# Side-chain changes in a minibinder against a putative hydrolase

The surface covered by this binder lies on a putative hydrolase from Gammaproteobacteria. It comprises a short helix near the N-terminus, the strand that follows, a longer helix and an acidic loop near the C-terminus. The 94-residue minibinder met it mainly through its own helices 1 and 4.

Target sequence: MFVLDPRLQKDTILIGRFPLCQVLLMNDKRYPWVILVPAHNDVYEYYHLSEEDQGQLMKESAMVSQKMADHFSAKSMNIAALGNVVPQLHQHHICRYADDPAWPGPVWGHSPAVVYESDELEVRVKELQSIFGSHFIADLEAEEDVENNTYW

Starting binder sequence: SEKARVLRKMQIALFYIRRAIQDLDAEDAEKAFKIIESIGLPEEVLGKFAEMYEKIKELLKKAENDPEARKEARKMLREMKKALREAARKVKAQ

Structure prediction before any mutation:
Amino acid sequence: MFVLDPRLQKDTILIGRFPLCQVLLMNDKRYPWVILVPAHNDVYEYYHLSEEDQGQLMKESAMVSQKMADHFSAKSMNIAALGNVVPQLHQHHICRYADDPAWPGPVWGHSPAVVYESDELEVRVKELQSIFGSHFIADLEAEEDVENNTYW
Amino acid sequence: SEKARVLRKMQIALFYIRRAIQDLDAEDAEKAFKIIESIGLPEEVLGKFAEMYEKIKELLKKAENDPEARKEARKMLREMKKALREAARKVKAQ
């Protein structure tokens, strides 16, 4: 059974899944910001994944990046995995703009998150669930063993 | 769709419940319950959530200065989480 790190759960909303990854929304409304977590235990670095899973992660990441950049009109996508605090492999996908708060620096270490209000979360979650295409499943929880694990 | 709207509200309520378990913040617990109220659940089901929330609210008032109240508040919040996940499973199965 896959277990998401509690420290990730604190600041993110699970919005669904792809065949490999759980998809999380970061609770910082200053940026459209989605995290992919490969749903395998004991994965801390990319090389802990099989070659097939590494390829699938890249495909899911590219899909998320493209859909977010198009929908949110991002100037750039920032993509990073930072394992120092939460060792579980989790890859950030952040829409960046020339006038965003941290530009041109990374978002980490710049300033505190600005959390969504609950009605704003409803809007953003609906928005994200609508743009990720047919391989995306808007599941409430990923603990169920679902047979739809078709890689593309 | 209506099903998708209901499940989304449940996802967000679960987020606030998980936060309340970690921080024991009355505001997070209140946000979770307000979303649950807005779903349109049958009155019997909503009444059970309201009962849990009233107990949670009272325990959270004591939690800053009472370790036993903190422990009990977390227990009740975990029970609310479980009940909401069960309700979500039933909606998803429709």

All structures and effects on binding here are computed estimates, not measurements. Each variant was compared with the parent sequence, the best design at that point. Residues belong to the binder unless marked as the target's.

## F15M

F15, midway along helix 1, lay against target D11, T12, I13, N27 and L121. The prediction for F15M was that binding went sharply down. No reliable bound arrangement emerged, suggesting that flexible methionine was a poor substitute for the broad, rigid ring.

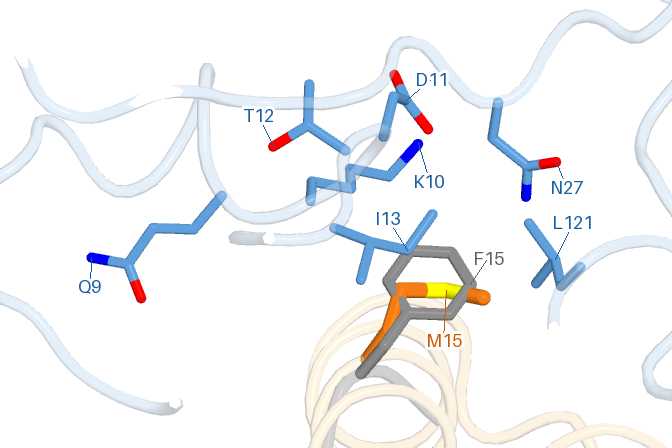
F15M near target T12, I13, N27 and L121, with the old side chain gray, the new one orange and target residues blue. Dashes in these pictures mark polar contacts in a single prediction; the text counts only contacts that most of the models share.

## Q22F and K92R

Q22 in helix 1 hydrogen-bonded to the backbone of target P6, and K92 in helix 4 formed a salt bridge with target D139. With Q22F and K92R, the binder's predicted hold was essentially unchanged. F22 rested on target K10, while R92 only grazed the acidic loop. A gain may have offset a loss, and neither change was kept.

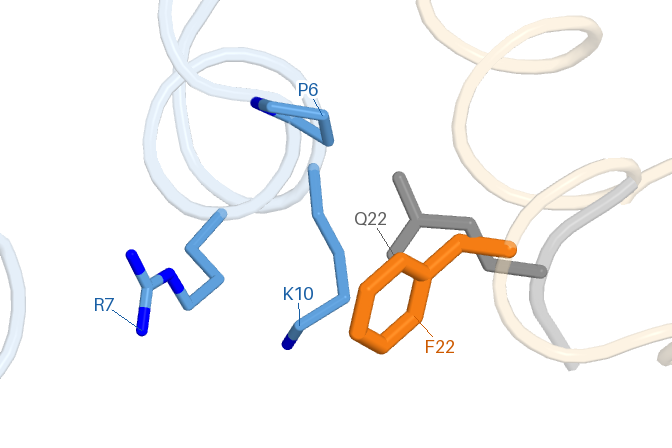
Q22F beside target P6, R7 and K10.

## R19E

R19 in helix 1 hydrogen-bonded to the backbone of target K10 and paired with target D11. When R19E was introduced, the computed verdict was severe impairment. The binder could not be placed with confidence, plausibly because an acid now faced an acid.

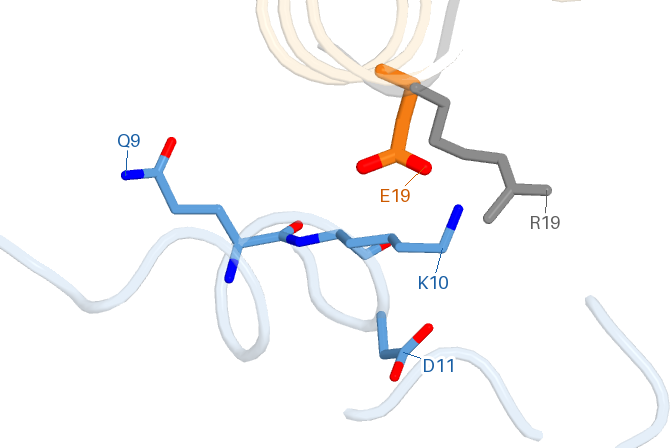
R19E beside target Q9, K10 and D11.

## F15L and R19M

This variant replaced both the ring lying on target I13 and the arginine paired with target D11. The call for F15L with R19M was a steep fall in predicted binding. No dependable complex formed. Aliphatic side chains probably replaced neither ring nor charge, though their effects were not separated.

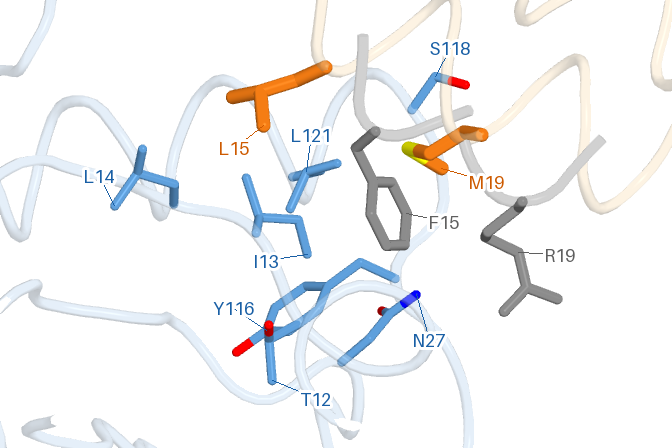
F15L and R19M with target T12, I13, N27 and L121.

## K9F, R18T and A88M

In helix 1, K9 and R18 formed salt bridges with target E122 and E141, respectively; A88 in helix 4 touched target L140. With K9F, R18T and A88M, the modelled hold loosened greatly. The binder's placement became uncertain, leaving no contacts to explain the loss.

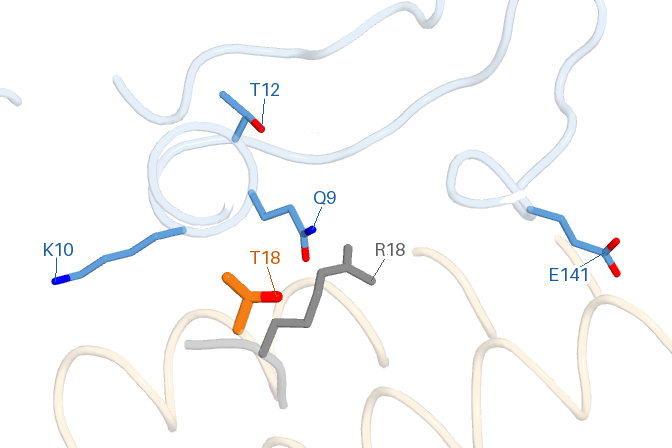
R18T among target Q9, K10, T12 and E141.

## K31L and A88M

K31 in helix 2 had no consistent partner, whereas A88 adjoined target L140. When K31L and A88M were introduced, the predicted verdict was impairment. L31 brushed target S118, and M88 still met target L140, but Q11 traded its hydrogen bond with target Q129 for one to the backbone of target L14. The bulkier methionine may have shifted the interface, although neither change was tested alone.

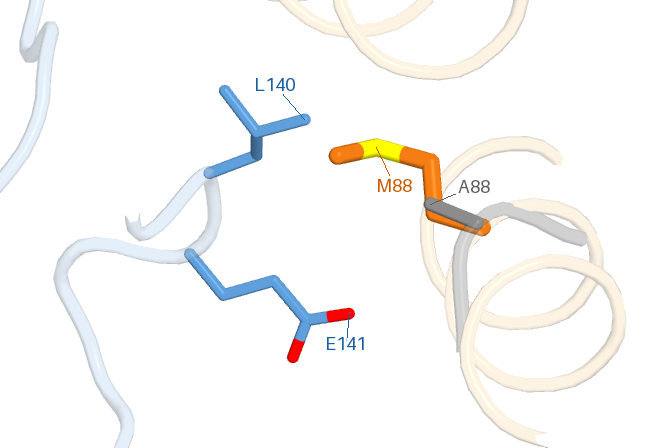
A88M beside target L140 and E141.

## R8T

R8 in helix 1 lay across target V125, K126 and Q129, close to that lysine's positive charge. For R8T, predicted binding was down. T8 still touched target V125 and K126 but not Q129, so the smaller surface probably cost more than the relief from repulsion gained.

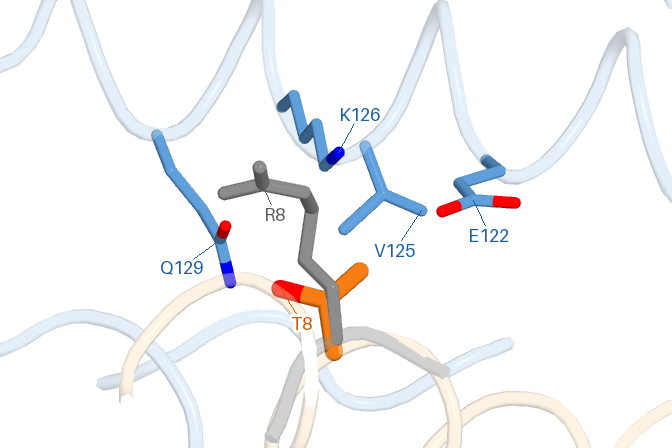
R8T facing target V125, K126 and Q129.

## L7Q, R8H and I12A

Along helix 1, L7 touched target L140, R8 met the target's longer helix, and I12 sat against target L121 and E122. With L7Q, R8H and I12A, the expected hold weakened drastically. No trustworthy placement remained. Lost hydrophobic surface was a plausible cause, but no single change could be blamed.

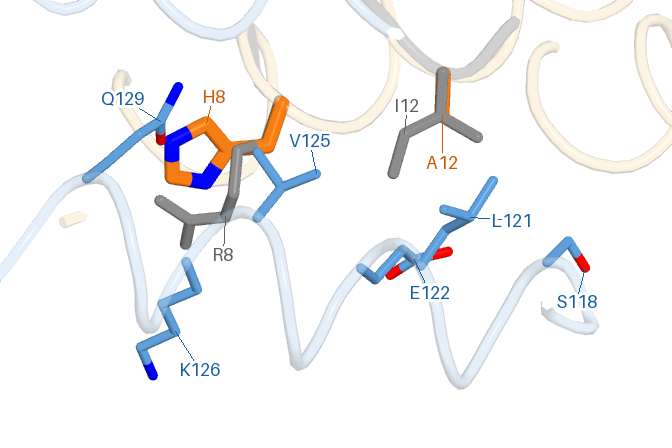
R8H and I12A, overlaid on the parent's bound position, near target L121, E122, V125 and K126.

## K9R

K9 lay against target E122 and paired with its charge. When K9R was introduced, the computed verdict was no appreciable change. Arginine preserved both interactions, which probably explained the tolerance. The parent sequence was retained.

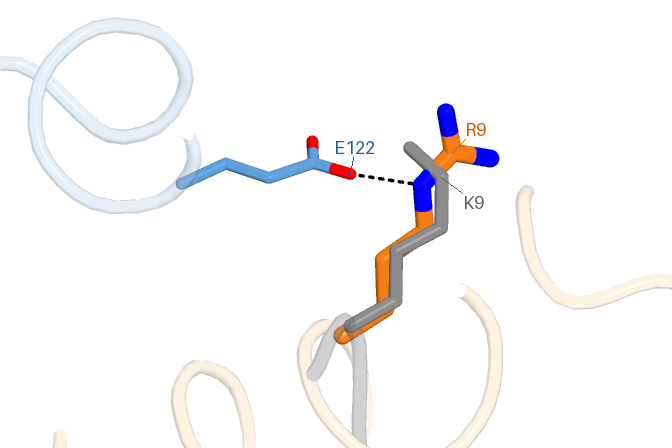
K9R beside target E122.

## Y16H, A88L and R89H

Y16 in helix 1 covered target S118 and L121; in helix 4, A88 met target L140 and R89 skimmed target E144. The call for Y16H, A88L and R89H put predicted binding far down. The complex could not be modelled confidently. A smaller ring at 16 or crowding at 88 might have contributed.

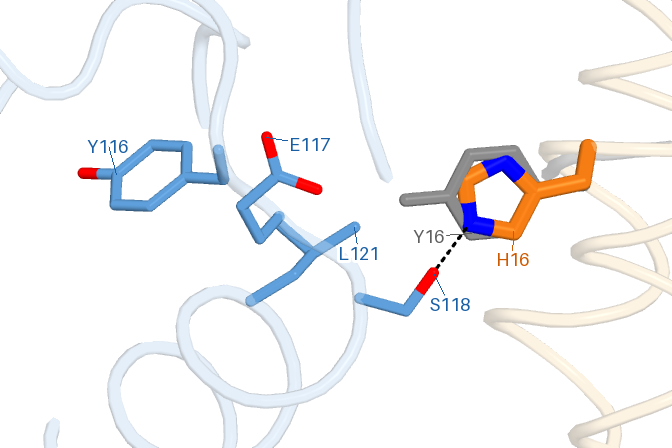
Y16H near target Y116, E117, S118 and L121.

## K9F

The lysine paired with target E122 was here replaced by an aromatic residue. With K9F, the predicted hold loosened. F9 still touched target E122 but could not form a salt bridge. R8 took over that pairing, apparently without compensating, and M10 and A88 lost contact with target L140.

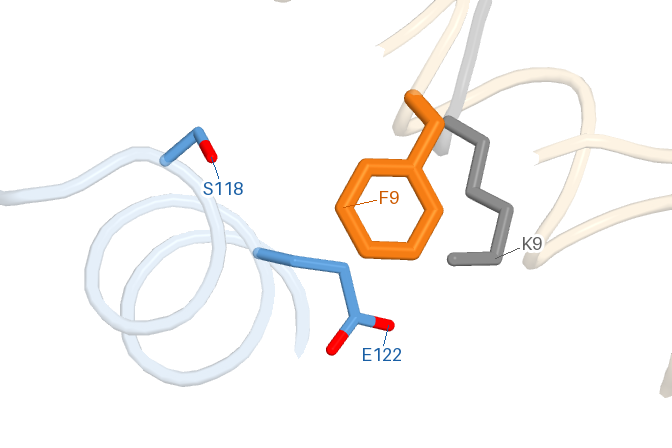
K9F near target S118 and E122.

## K9R, R18N and I35L

K9 paired with target E122, R18 paired with target E141, and I35 in helix 2 grazed target S118. When K9R, R18N and I35L were introduced, the predicted verdict was improvement, and this variant became the parent sequence.

R9 kept its salt bridge, N18 met target Q9, and L35 made no lasting contact. Q11 gained packing against target I15, while R85 lost its bridge to target E143. Since K9R alone had been neutral, the benefit probably involved R18N, I35L or the combination.

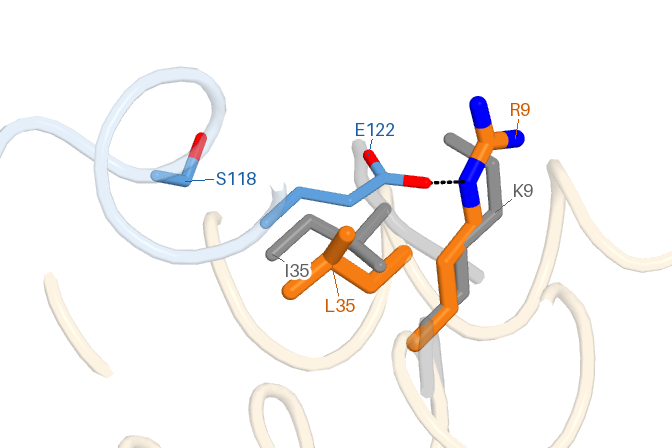
K9R and I35L with target S118 and E122.

## Q11T, Q22M and R89E

Q11 in helix 1 hydrogen-bonded to target Q129 and the backbone of target I15 and D139. Q22 met target P6 and K10, and R89 had no stable partner. For Q11T, Q22M and R89E, computed binding was sharply down.

T11 scarcely reached the target strand, M22 kept the packing but not the hydrogen bond, and E89 brushed the acidic loop. Losing the Q11 network was a likely cause, though the added negative charge may also have hurt.

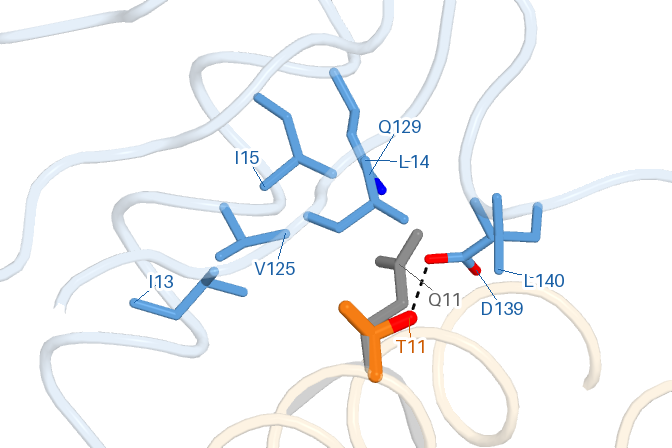
Q11T among target I13, L14, I15, Q129, D139 and L140.

## Q22Y

Q22 lay against target P6 and K10, hydrogen-bonding to the proline's backbone. With Q22Y, the modelled hold tightened, and the change was carried forward. Y22 gave up that bond and leaned on target K10, whose long hydrocarbon stem probably suited a ring. Phenylalanine had made the same contact without benefit, but it lacked the hydroxyl and came with K92R in a different parent sequence.

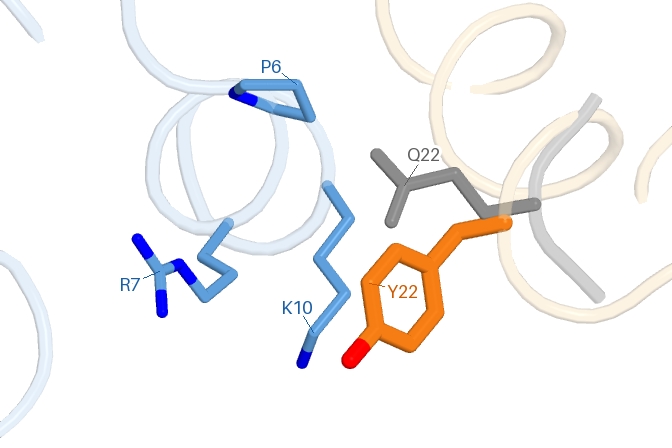
Q22Y beside target P6, R7 and K10.

## Q11L and F15M

Q11 hydrogen-bonded to the target's strand, longer helix and acidic loop, while F15 covered the patch around target I13. When Q11L and F15M were introduced, the expected verdict was impairment. L11 retained only packing on target L140, and M15 no longer reached target D11 or L121. Both losses probably mattered, although this complex, unlike the earlier F15M variant, kept a defined arrangement.

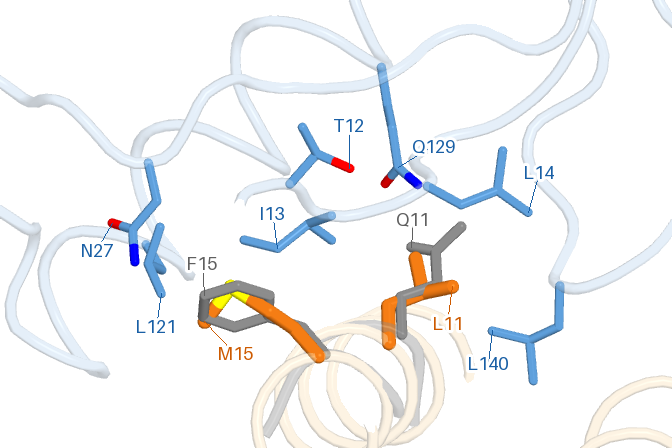
Q11L and F15M with target T12, I13, N27, L121, Q129 and L140.

## R8I and L14N

R8 still lay on target V125, Q129 and the like-charged K126; L14, also in helix 1, had no regular target contact. The call for R8I with L14N was that predicted binding went up, and both were kept.

I8 fitted against target E122, V125 and K126, and N14 reached target L140. Elsewhere, Y22 met target P6, R89 paired with target E141, and K92 hydrogen-bonded to the backbone of target A138. Isoleucine may have removed repulsion while offering more hydrophobic surface than threonine, but its contribution was not separated from that of L14N.

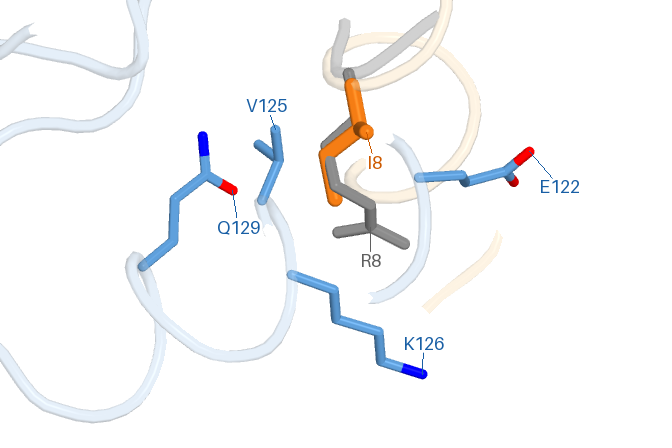
R8I facing target E122, V125, K126 and Q129.

## The resulting design

The best design carried R8I, K9R, L14N, R18N, Q22Y and I35L. It was predicted to bind far better than the starting sequence, through a confidently modelled interface.

Final binder sequence: SEKARVLIRMQIANFYINRAIYDLDAEDAEKAFKLIESIGLPEEVLGKFAEMYEKIKELLKKAENDPEARKEARKMLREMKKALREAARKVKAQ

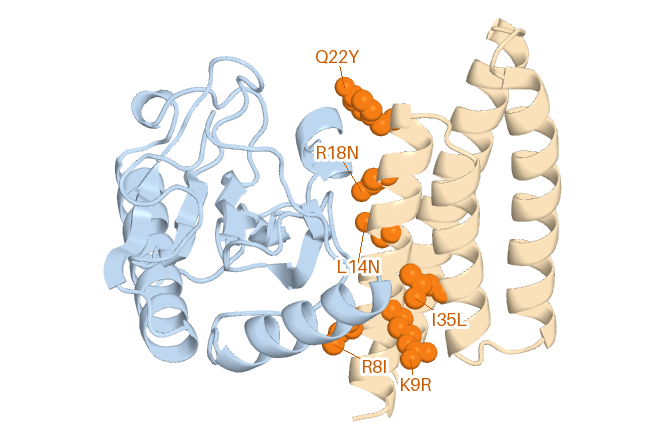
The final complex, with the target pale blue, the binder pale orange and side chains that differ from the start as orange spheres.

For this target, the predictions favor an interface carried by helix 1. At its center they favor glutamine at 11 for hydrogen bonds and phenylalanine at 15 over the target strand. I12 and Y16 pack alongside, though each was changed only in combination. Position 9 is best positive, facing target E122, position 19 arginine, near target K10 and D11, and position 22 tyrosine. Isoleucine at 8 and asparagine at 14 and 18 have support only from combined changes, as does keeping a small residue at 88, where helix 4 meets target L140.

The predictions disfavor removing the ring at 15, giving up the amide at 11, placing an acid at 19, swapping the charge at 9 for a ring, or shrinking position 8 to threonine.